The binder covers a mixed surface on the ribonuclease P protein component from Hahellaceae. Phenylalanines from a target helix and aliphatic side chains from the neighbouring strands form a hydrophobic patch, bordered by lysines, an arginine, a glutamate and other polar residues. The binder is a helical minibinder of 86 residues. All structures and binding outcomes here come from computation, and none has been measured.

Target sequence: MGMNESFPRVARLLAKRDFSTVFEDNHFKRNAPQVLMLCHRPADPDQASGSRLGVIVAKKQVKRAHERNRLKRLAREQFRVLRSELPTADIVMLFRHPAQFCSNAELSEILRKHLLGLQRKYQDVQASLESQ

Starting binder sequence: GVSPEEFDEAEEEIEELLEELARKGAPPSKVADAARRARRILFYLYFPEMYDMSKKEMKKALKEFSKEFPELAKVLEKLVEEDEKN

Backbone model:
């Protein structure tokens, strides 16, 4: 059995408490009809093992299992591609009903823009802190 | 349950009230506590499966929350009513 090489365990948000922390204490949010992205930055990002992703596609939003799996796969793919460029943060992507009607290309671009928004947010903050 | 539209409306209203609380001079720790407690109930109503909390426990938390933050609690109480209609 192969390892989870495309989405390793260290990059996964697994525990319910990790999800609830992001829900309750998010520092960055990007909202679109297709997907809500919430981000929690740990108090000491230098001691964390990098960014982690949790993906939620509720049955009440997307009834067909193969559509839920497609959305999860696209989210994990975009995260994997950008992970080394992301700030240390816990990220939740919460998919909504309209997401299932997007093409792979359309949804991948939305997800990419959400993640790049996070990247730019913390690049601006980091630059400001270094300039003082 | 709570629809995506109802969730978005409540979330937006809660964030506006939290900003107002801060502008009125509430300490940052009090604003953070209010936010955490309000969001916990909000996300429970939208995603109960992500929480080890019963509806009875949620309503008790909301009642206690309303004593401290009545305006925020009112948004959540309205959402509880919408949840029970669905």
């Amino acid at each position: 059995m192969g390892m989870n090489e495309s989405f390793p365990r260290v990059a996964r948000l697994l525990a319910k408490r990790d999800f609830s922390t992001v829900f309750e204490d998010n520092h960055f949010k990007r909202n679109a009809p297709q997907v809500l992205m919430l981000c929690h930055r740990p108090a000491d990002p230098d001691q964390a093992s990098g960014s982690r992703l949790g993906v939620i596609v509720a049955k009440k939003q997307v009834k067909r299992a193969h559509e839920r799996n497609r959305l999860k796969r696209l989210a994990r793919e975009q995260f994997r591609v950008l992970r080394s460029e992301l700030p240390t943060a816990d990220i939740v992507m919460l998919f909504r009903h309209p997401a299932q009607f997007c093409s792979n290309a359309e949804l991948s671009e939305i997800l990419r823009k959400h993640l790049l928004g996070l990247q730019r947010k913390y690049q601006d903050v980091q630059a400001s802190l270094e300039s003082q | 349950g709570v629809s995506p539209e109802e969730f978005d409306e409540a979330e937006e209203e809660i964030e506006e009230l939290l900003e107002e609380l801060a502008r009125k001079g509430a300490p940052p720790s009090k604003v953070a506590d209010a936010a955490r407690r309000a969001r916990r109930i909000l996300f429970y109503l939208y995603f109960p499966e992500m929480y080890d909390m019963s509806k009875k426990e949620m309503k008790k938390a909301l009642k206690e929350f309303s004593k401290e933050f009545p305006e925020l609690a009112k948004v959540l109480e309205k959402l509880v009513e919408e949840d029970e209609k669905n």

Each candidate is made from the working design, the highest-ranked sequence so far, and compared with it. Residues belong to the binder unless marked as the target's.

## Candidate 1

Arg40→Ile and Phe43→Met change helix 2, where Arg40 rests against target Glu24 and Phe43 against target Phe23 and Leu38. The candidate ranks far lower than the start and cannot be placed reliably on the target. Losing either the aromatic ring or the positive charge beside the glutamate could be responsible.

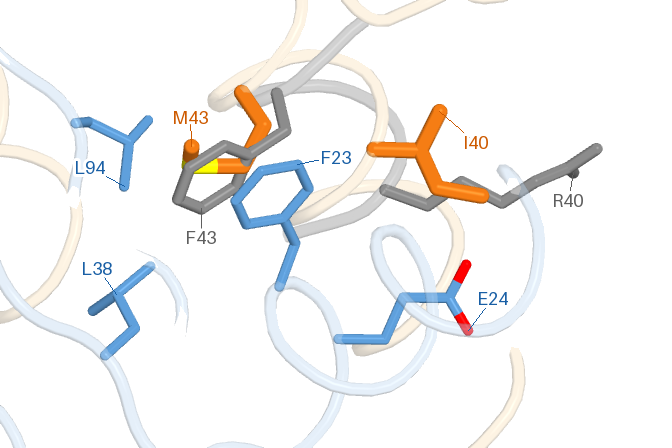
Phe43→Met and Arg40→Ile near target Phe23, Glu24 and Leu38, with old side chains in gray, new ones in orange and target residues in blue. In every panel, a dashed line is a polar contact in that particular model; the text goes by what most predictions agree on, which may be fewer bonds.

## Candidate 2

Arg39→Asn replaces a hydrogen-bond donor to the backbone of target Glu24. Tyr51→Leu replaces a loop residue that also hydrogen-bonds to that glutamate and lies against target Ser20 and Phe23. The pair is predicted to impair binding severely. Asn39 only grazes target Phe23 and Asn26, and Leu51 target Lys16 and Ser20. Both seem too short to restore the old contacts.

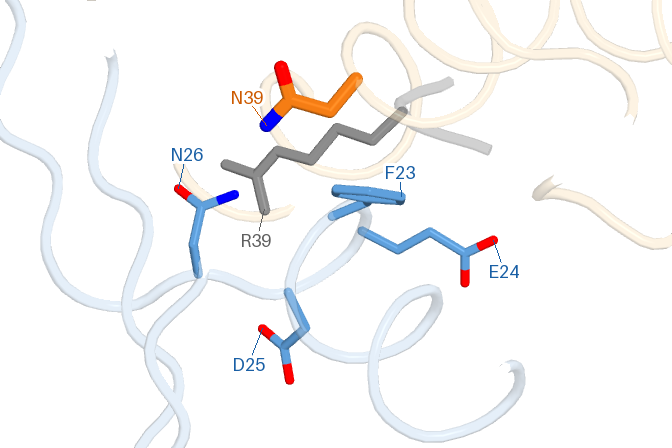
Arg39→Asn beside target Phe23, Glu24 and Asn26.

## Candidate 3

Arg39→Ala, Met50→Phe and Asp52→Glu alter, respectively, the hydrogen bond to target Glu24, the packing against target Phe19 and Phe23, and a salt bridge to target Lys16. This candidate ranks much lower, with no dependable binding mode. Alanine cannot supply arginine's side-chain hydrogen bond, though the bulkier loop residues may contribute too.

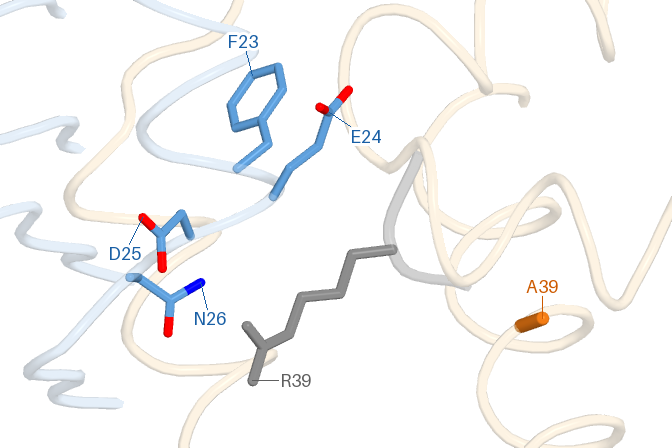
Arg39→Ala, overlaid on the working design's pose, near target Glu24 and Asp25.

## Candidate 4

Phe47→Leu shrinks a loop residue lying against target Phe23, Ile56 and Leu94. It comes with Phe65→Leu in helix 3 and Val80→Ala in helix 4, at sites without lasting target contact. The combination is predicted to improve binding and becomes the working design.

Leu47 keeps target Phe23 and Leu94 but gives up Ile56, while the other two stay out of the interface. Leucine may fit the patch more comfortably, or the accompanying mutations may help the binder's own packing.

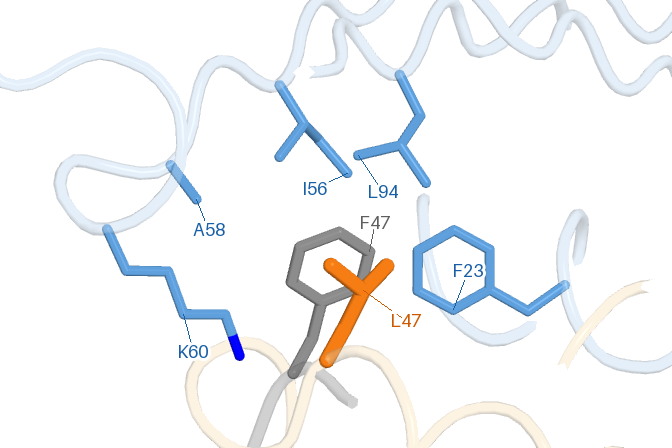
Phe47→Leu among target Phe23, Ile56 and Leu94.

## Candidate 5

The mutations are Arg36→Tyr, Met50→Ile and Asp52→Trp. Arg36 brushes target Glu24, Met50 now touches target Phe19, Phe23 and Ile56, and Asp52 pairs with target Lys16. The result ranks far lower, and its position on the target is uncertain. Tryptophan cannot form the salt bridge, and branched isoleucine may fit less readily than methionine.

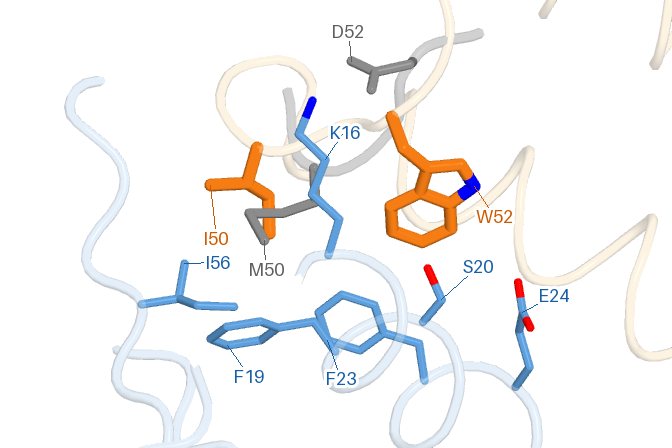
Met50→Ile and Asp52→Trp with target Lys16, Phe19, Phe23 and Ile56.

## Candidate 6

Tyr46→Phe removes the hydroxyl from a residue that touches target Leu94 and has a backbone hydrogen bond with target Lys60. Tyr51→Lys replaces the ring contacting target Ser20, Phe23 and Glu24. Together they are predicted to impair binding greatly, and no convincing complex emerges. Lysine is the likelier cause, since it brings a charge where a ring meets the target's phenylalanine.

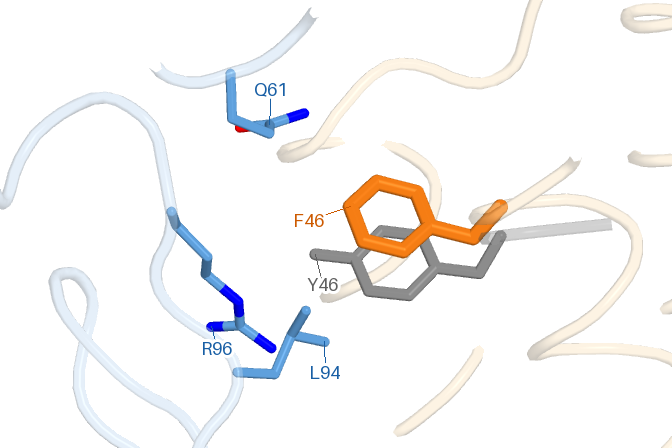
Tyr46→Phe near target Gln61, Leu94 and Arg96.

## Candidate 7

Arg39→Phe, Leu47→Asp and Glu49→Asp affect the hydrogen bond to target Glu24, the packing against target Phe23 and Leu94, and a light contact with target Lys16. The candidate ranks much lower and has no reliable placement. Burying a carboxylate in the hydrophobic patch is probably costly, as is losing arginine's hydrogen-bond donors.

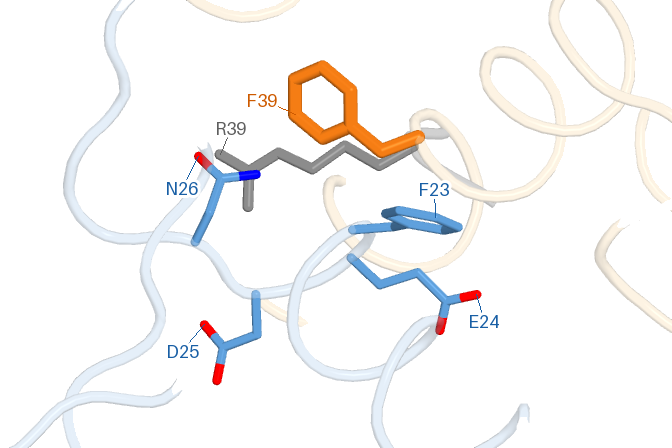
Arg39→Phe, superimposed on the working design's pose, beside target Phe23 and Glu24.

## Candidate 8

Leu47→Asn changes the residue against target Phe23 and Leu94, and Glu49→Ser the one skimming target Lys16. These are predicted to impair binding sharply. Ser49 makes a backbone hydrogen bond with that lysine, but Asn47 only brushes target Ile56. The polar bond apparently cannot make up for the lost hydrophobic packing.

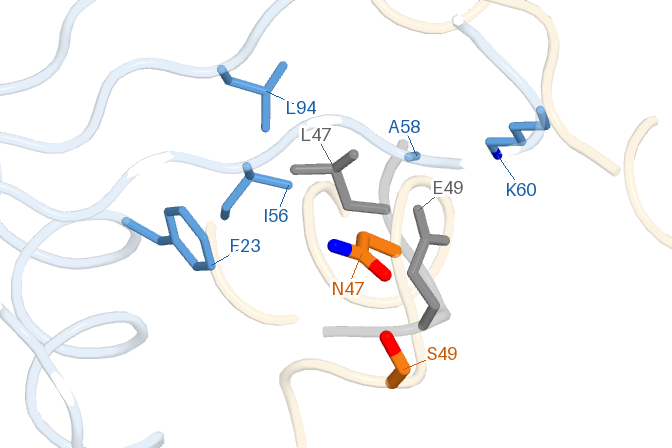
Leu47→Asn and Glu49→Ser, with target Phe23, Ile56 and Leu94.

## Candidate 9

Leu18→Ile, outside the interface, accompanies Tyr51→Met and Asp52→Gly, at the residues bonded to target Glu24 and Lys16. The design ranks far lower. Met51 still lies against target Ser20 and Phe23 but lacks the hydrogen bond, and neither Gly52 nor Ile18 holds a target contact. This suggests the loop's polar bonds matter, although glycine may also loosen the loop.

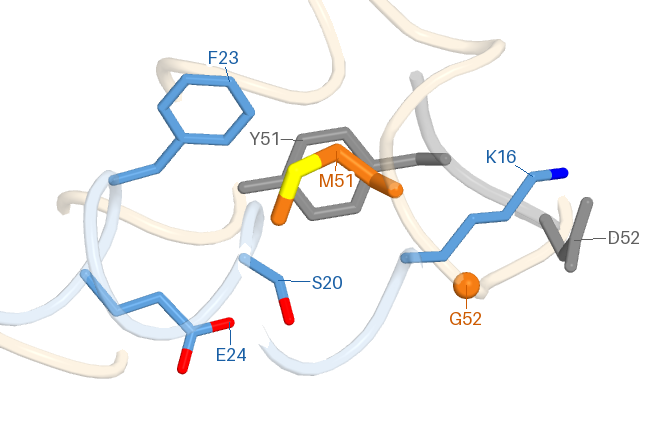
Tyr51→Met and Asp52→Gly facing target Lys16, Ser20, Phe23 and Glu24.

## Candidate 10

Glu11→Arg reverses a charge paired with target Lys29. Phe43→Asp and Leu47→Ile change two residues that share target Phe23 and reach target Leu38 and Leu94, respectively. The set is predicted to impair binding heavily, leaving the complex poorly defined. An acid on the hydrophobic patch and repulsion from the lysine are both plausible causes.

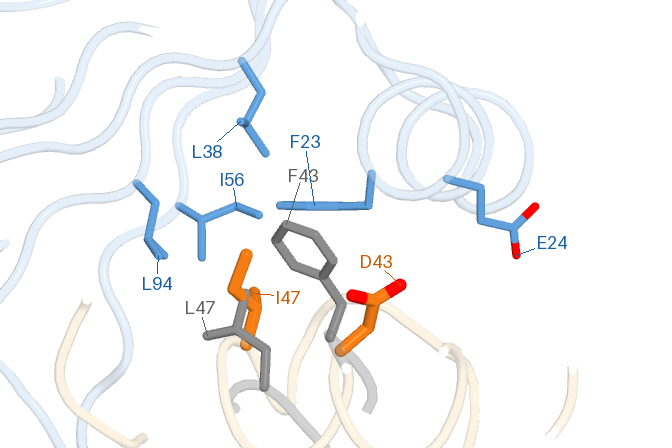
Leu47→Ile and Phe43→Asp near target Phe23, Leu38 and Leu94.

## Candidate 11

Glu11→Gln neutralizes the partner of target Lys29, and Met50→Tyr puts a ring where methionine meets target Phe19, Phe23 and Ile56. The candidate ranks higher, and both mutations enter the working design.

Gln11 loses the salt bridge and lightly touches target Leu36 and Arg96, while Tyr50 keeps methionine's partners. Elsewhere, Tyr51 gains packing against target Glu24 and Tyr46 loses it against target Leu94. The salt bridge appears dispensable, but neither mutation can be credited alone.

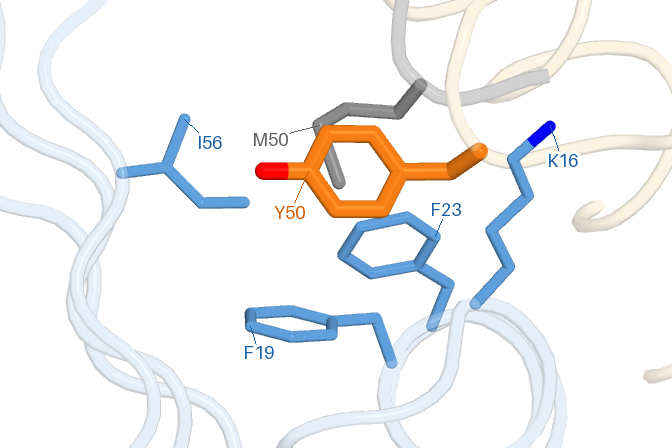
Met50→Tyr among target Phe19, Phe23 and Ile56.

## Candidate 12

Arg39→Tyr replaces the donor to the backbone of target Glu24, and Phe43→Tyr adds a hydroxyl to the ring against target Phe23 and Leu38. This pair ranks much lower. Both tyrosines keep the packing, but the backbone hydrogen bond disappears. Tyr51 also stops packing against target Glu24, while Glu15 gains a salt bridge to target Lys29. The missing bond or a partly buried hydroxyl may outweigh that gain.

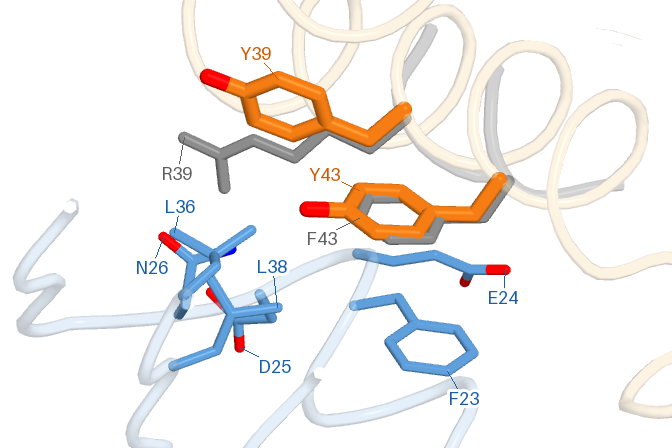
Arg39→Tyr and Phe43→Tyr with target Phe23, Glu24 and Leu38.

## Candidate 13

Pro4→Asp changes a helix 1 contact with target Gln61, and Leu47→Ile reshapes the side chain against target Phe23 and Leu94. The two are predicted to impair binding substantially. There is no trustworthy complex, so contacts cannot explain why. Isoleucine branches closer to the backbone and may fit poorly, but Asp4 could equally be at fault.

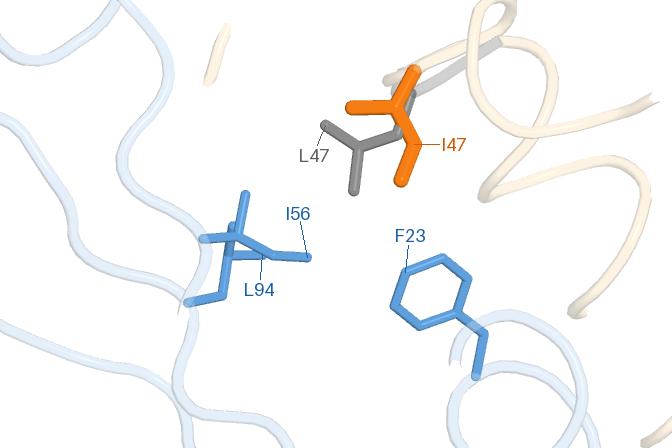
Leu47→Ile, overlaid on the working design's pose, near target Phe23, Ile56 and Leu94.

## Candidate 14

Leu47→Asp, at the contact with target Phe23 and Leu94, is paired with Asp83→Ala, at a helix 4 site outside the interface. The candidate ranks far lower and finds no settled position. With the other mutation away from the target, a charge in the hydrophobic patch is the likelier explanation.

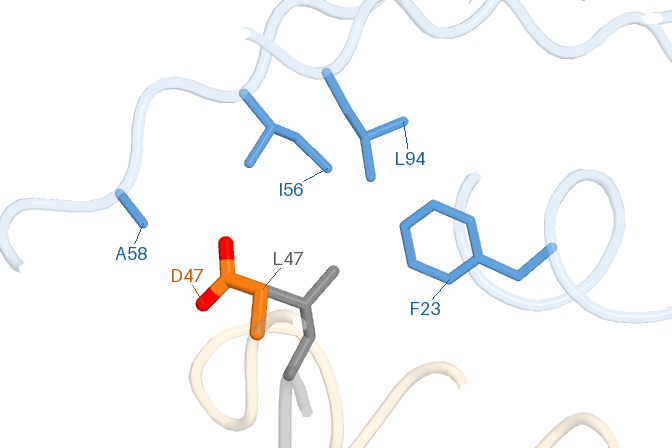
Leu47→Asp beside target Phe23, Ile56, Ala58 and Leu94.

## Candidate 15

Arg40→Tyr replaces a residue now salt-bridged to target Glu24, and Tyr50→Glu the ring against target Phe19, Phe23 and Ile56. They are predicted to impair binding severely. Tyr40 keeps only the packing, and Glu50 only target Ile56. Tyr46 loses its packing against target Lys60 and its bond to target Gln61, and Tyr51 its bond to target Glu24. An acid facing the phenylalanines may unsettle the whole loop region.

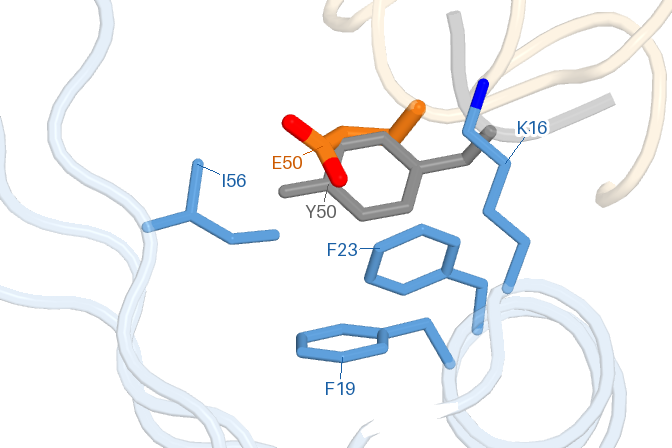
Tyr50→Glu with target Phe19, Phe23 and Ile56.

## Candidate 16

Tyr50→Phe and Tyr51→Leu change adjacent rings, the first against target Phe19, Phe23 and Ile56, the second against target Ser20, Phe23 and Glu24. The result ranks much lower. Phe50 keeps its partners, whereas Leu51 retains only target Phe23, and Asp52 loses its salt bridge to target Lys16. The contacts point to position 51, without isolating it.

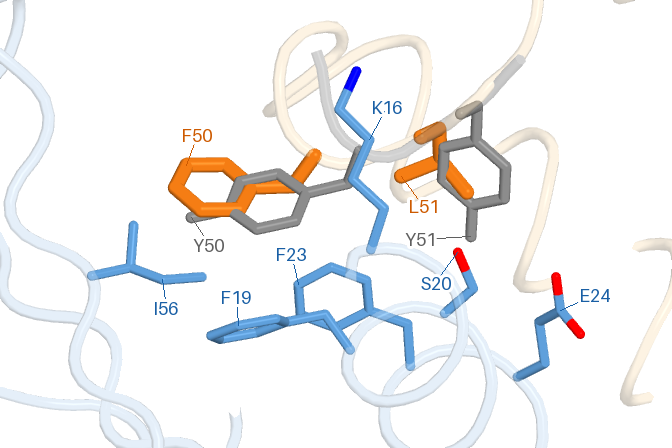
Tyr50→Phe and Tyr51→Leu near target Phe19, Ser20, Phe23 and Glu24.

## Candidate 17

Glu15→Asp and Glu49→Lys alter glancing contacts with target Lys29 and Lys16, while Phe43→Leu replaces the ring against target Phe23 and Leu38. This combination is predicted to impair binding greatly, and no clear binding mode remains. Leucine may underfill the ring's space, and Lys49 may repel the nearby target lysine.

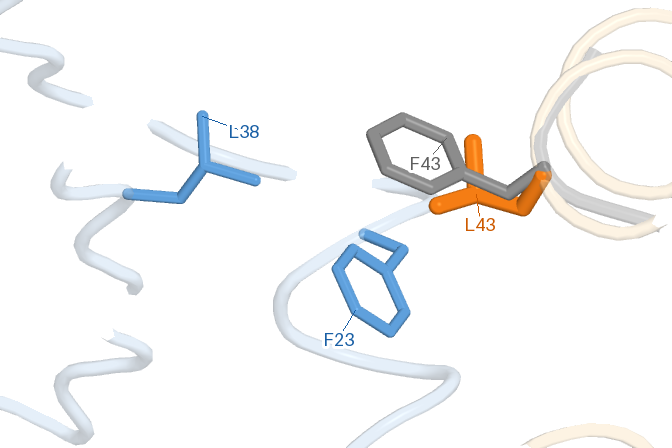
Phe43→Leu beside target Phe23 and Leu38.

## Candidate 18

Pro4→Asn changes the residue resting on target Gln61, and Tyr50→Met restores the original side chain against target Phe19, Phe23 and Ile56. The candidate ranks higher and becomes the working design.

Met50 keeps the same partners, and Asn4 hydrogen-bonds to target Gln61 and leans on target Arg96. Further along helix 1, Phe7 now meets target Leu36, Asp8 hydrogen-bonds to target Asn31, and Gln11 touches target Lys29. Tyr46 gives up its packing against target Lys60 and its bond to target Gln61. Closer engagement of helix 1 plausibly explains the gain, though the methionine may contribute.

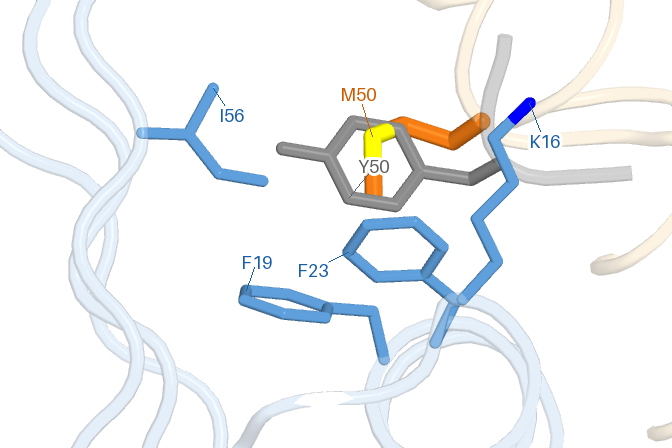
Tyr50→Met among target Phe19, Phe23 and Ile56.

## Candidate 19

Phe7→Glu, Gln11→Ser and Arg39→Val change the contacts with target Leu36, Lys29 and Glu24, respectively. The candidate ranks far lower and cannot be positioned with confidence. Helix 1 probably loses packing, and valine has no side-chain donor for the target's backbone.

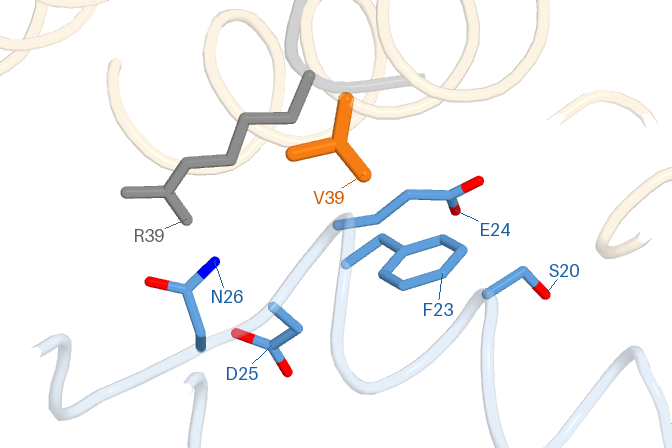
Arg39→Val, superimposed on the working design's pose, near target Phe23, Glu24 and Asn26.

## The final design

Candidate 18 is the best overall and ranks far higher than the start, with a confidently modelled interface. It carries Pro4→Asn, Glu11→Gln, Phe47→Leu, Phe65→Leu and Val80→Ala.

Final binder sequence: GVSNEEFDEAQEEIEELLEELARKGAPPSKVADAARRARRILFYLYLPEMYDMSKKEMKKALKELSKEFPELAKVLEKLAEEDEKN

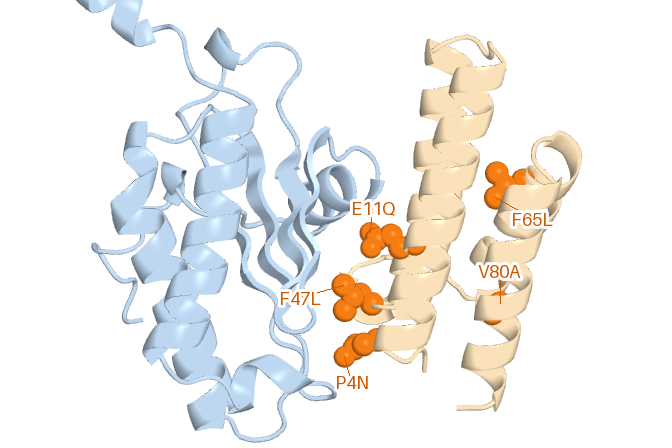
The whole final complex, with the target in pale blue, the binder in pale orange and side chains that differ from the start as orange spheres.

## What the target wants

The predictions favor hydrophobic cover around target Phe23, supplied by binder positions 43, 47, 50 and 51. Phenylalanine is preferred at 43 and leucine at 47, while methionine and tyrosine both serve at 50. Position 51 favors tyrosine, which combines ring packing with a hydrogen bond to target Glu24.

Around this core, they favor Arg39 bonding to the backbone of target Glu24, Arg40 alongside it, and Asp52 paired with target Lys16. Tyr46 stays against target Leu94. On helix 1, the best design uses neutral amides at 4 and 11, Phe7 against target Leu36, and Asp8 bonded to target Asn31 and Arg96.

The predictions argue against acids at 43, 47 or 50, asparagine at 47, and replacing Arg39, Tyr51 or Asp52. Even conservative changes, such as tyrosine or leucine at 43 and isoleucine at 47, appear only in candidates that rank far lower. Because every candidate combines mutations, these preferences for single positions remain inferences.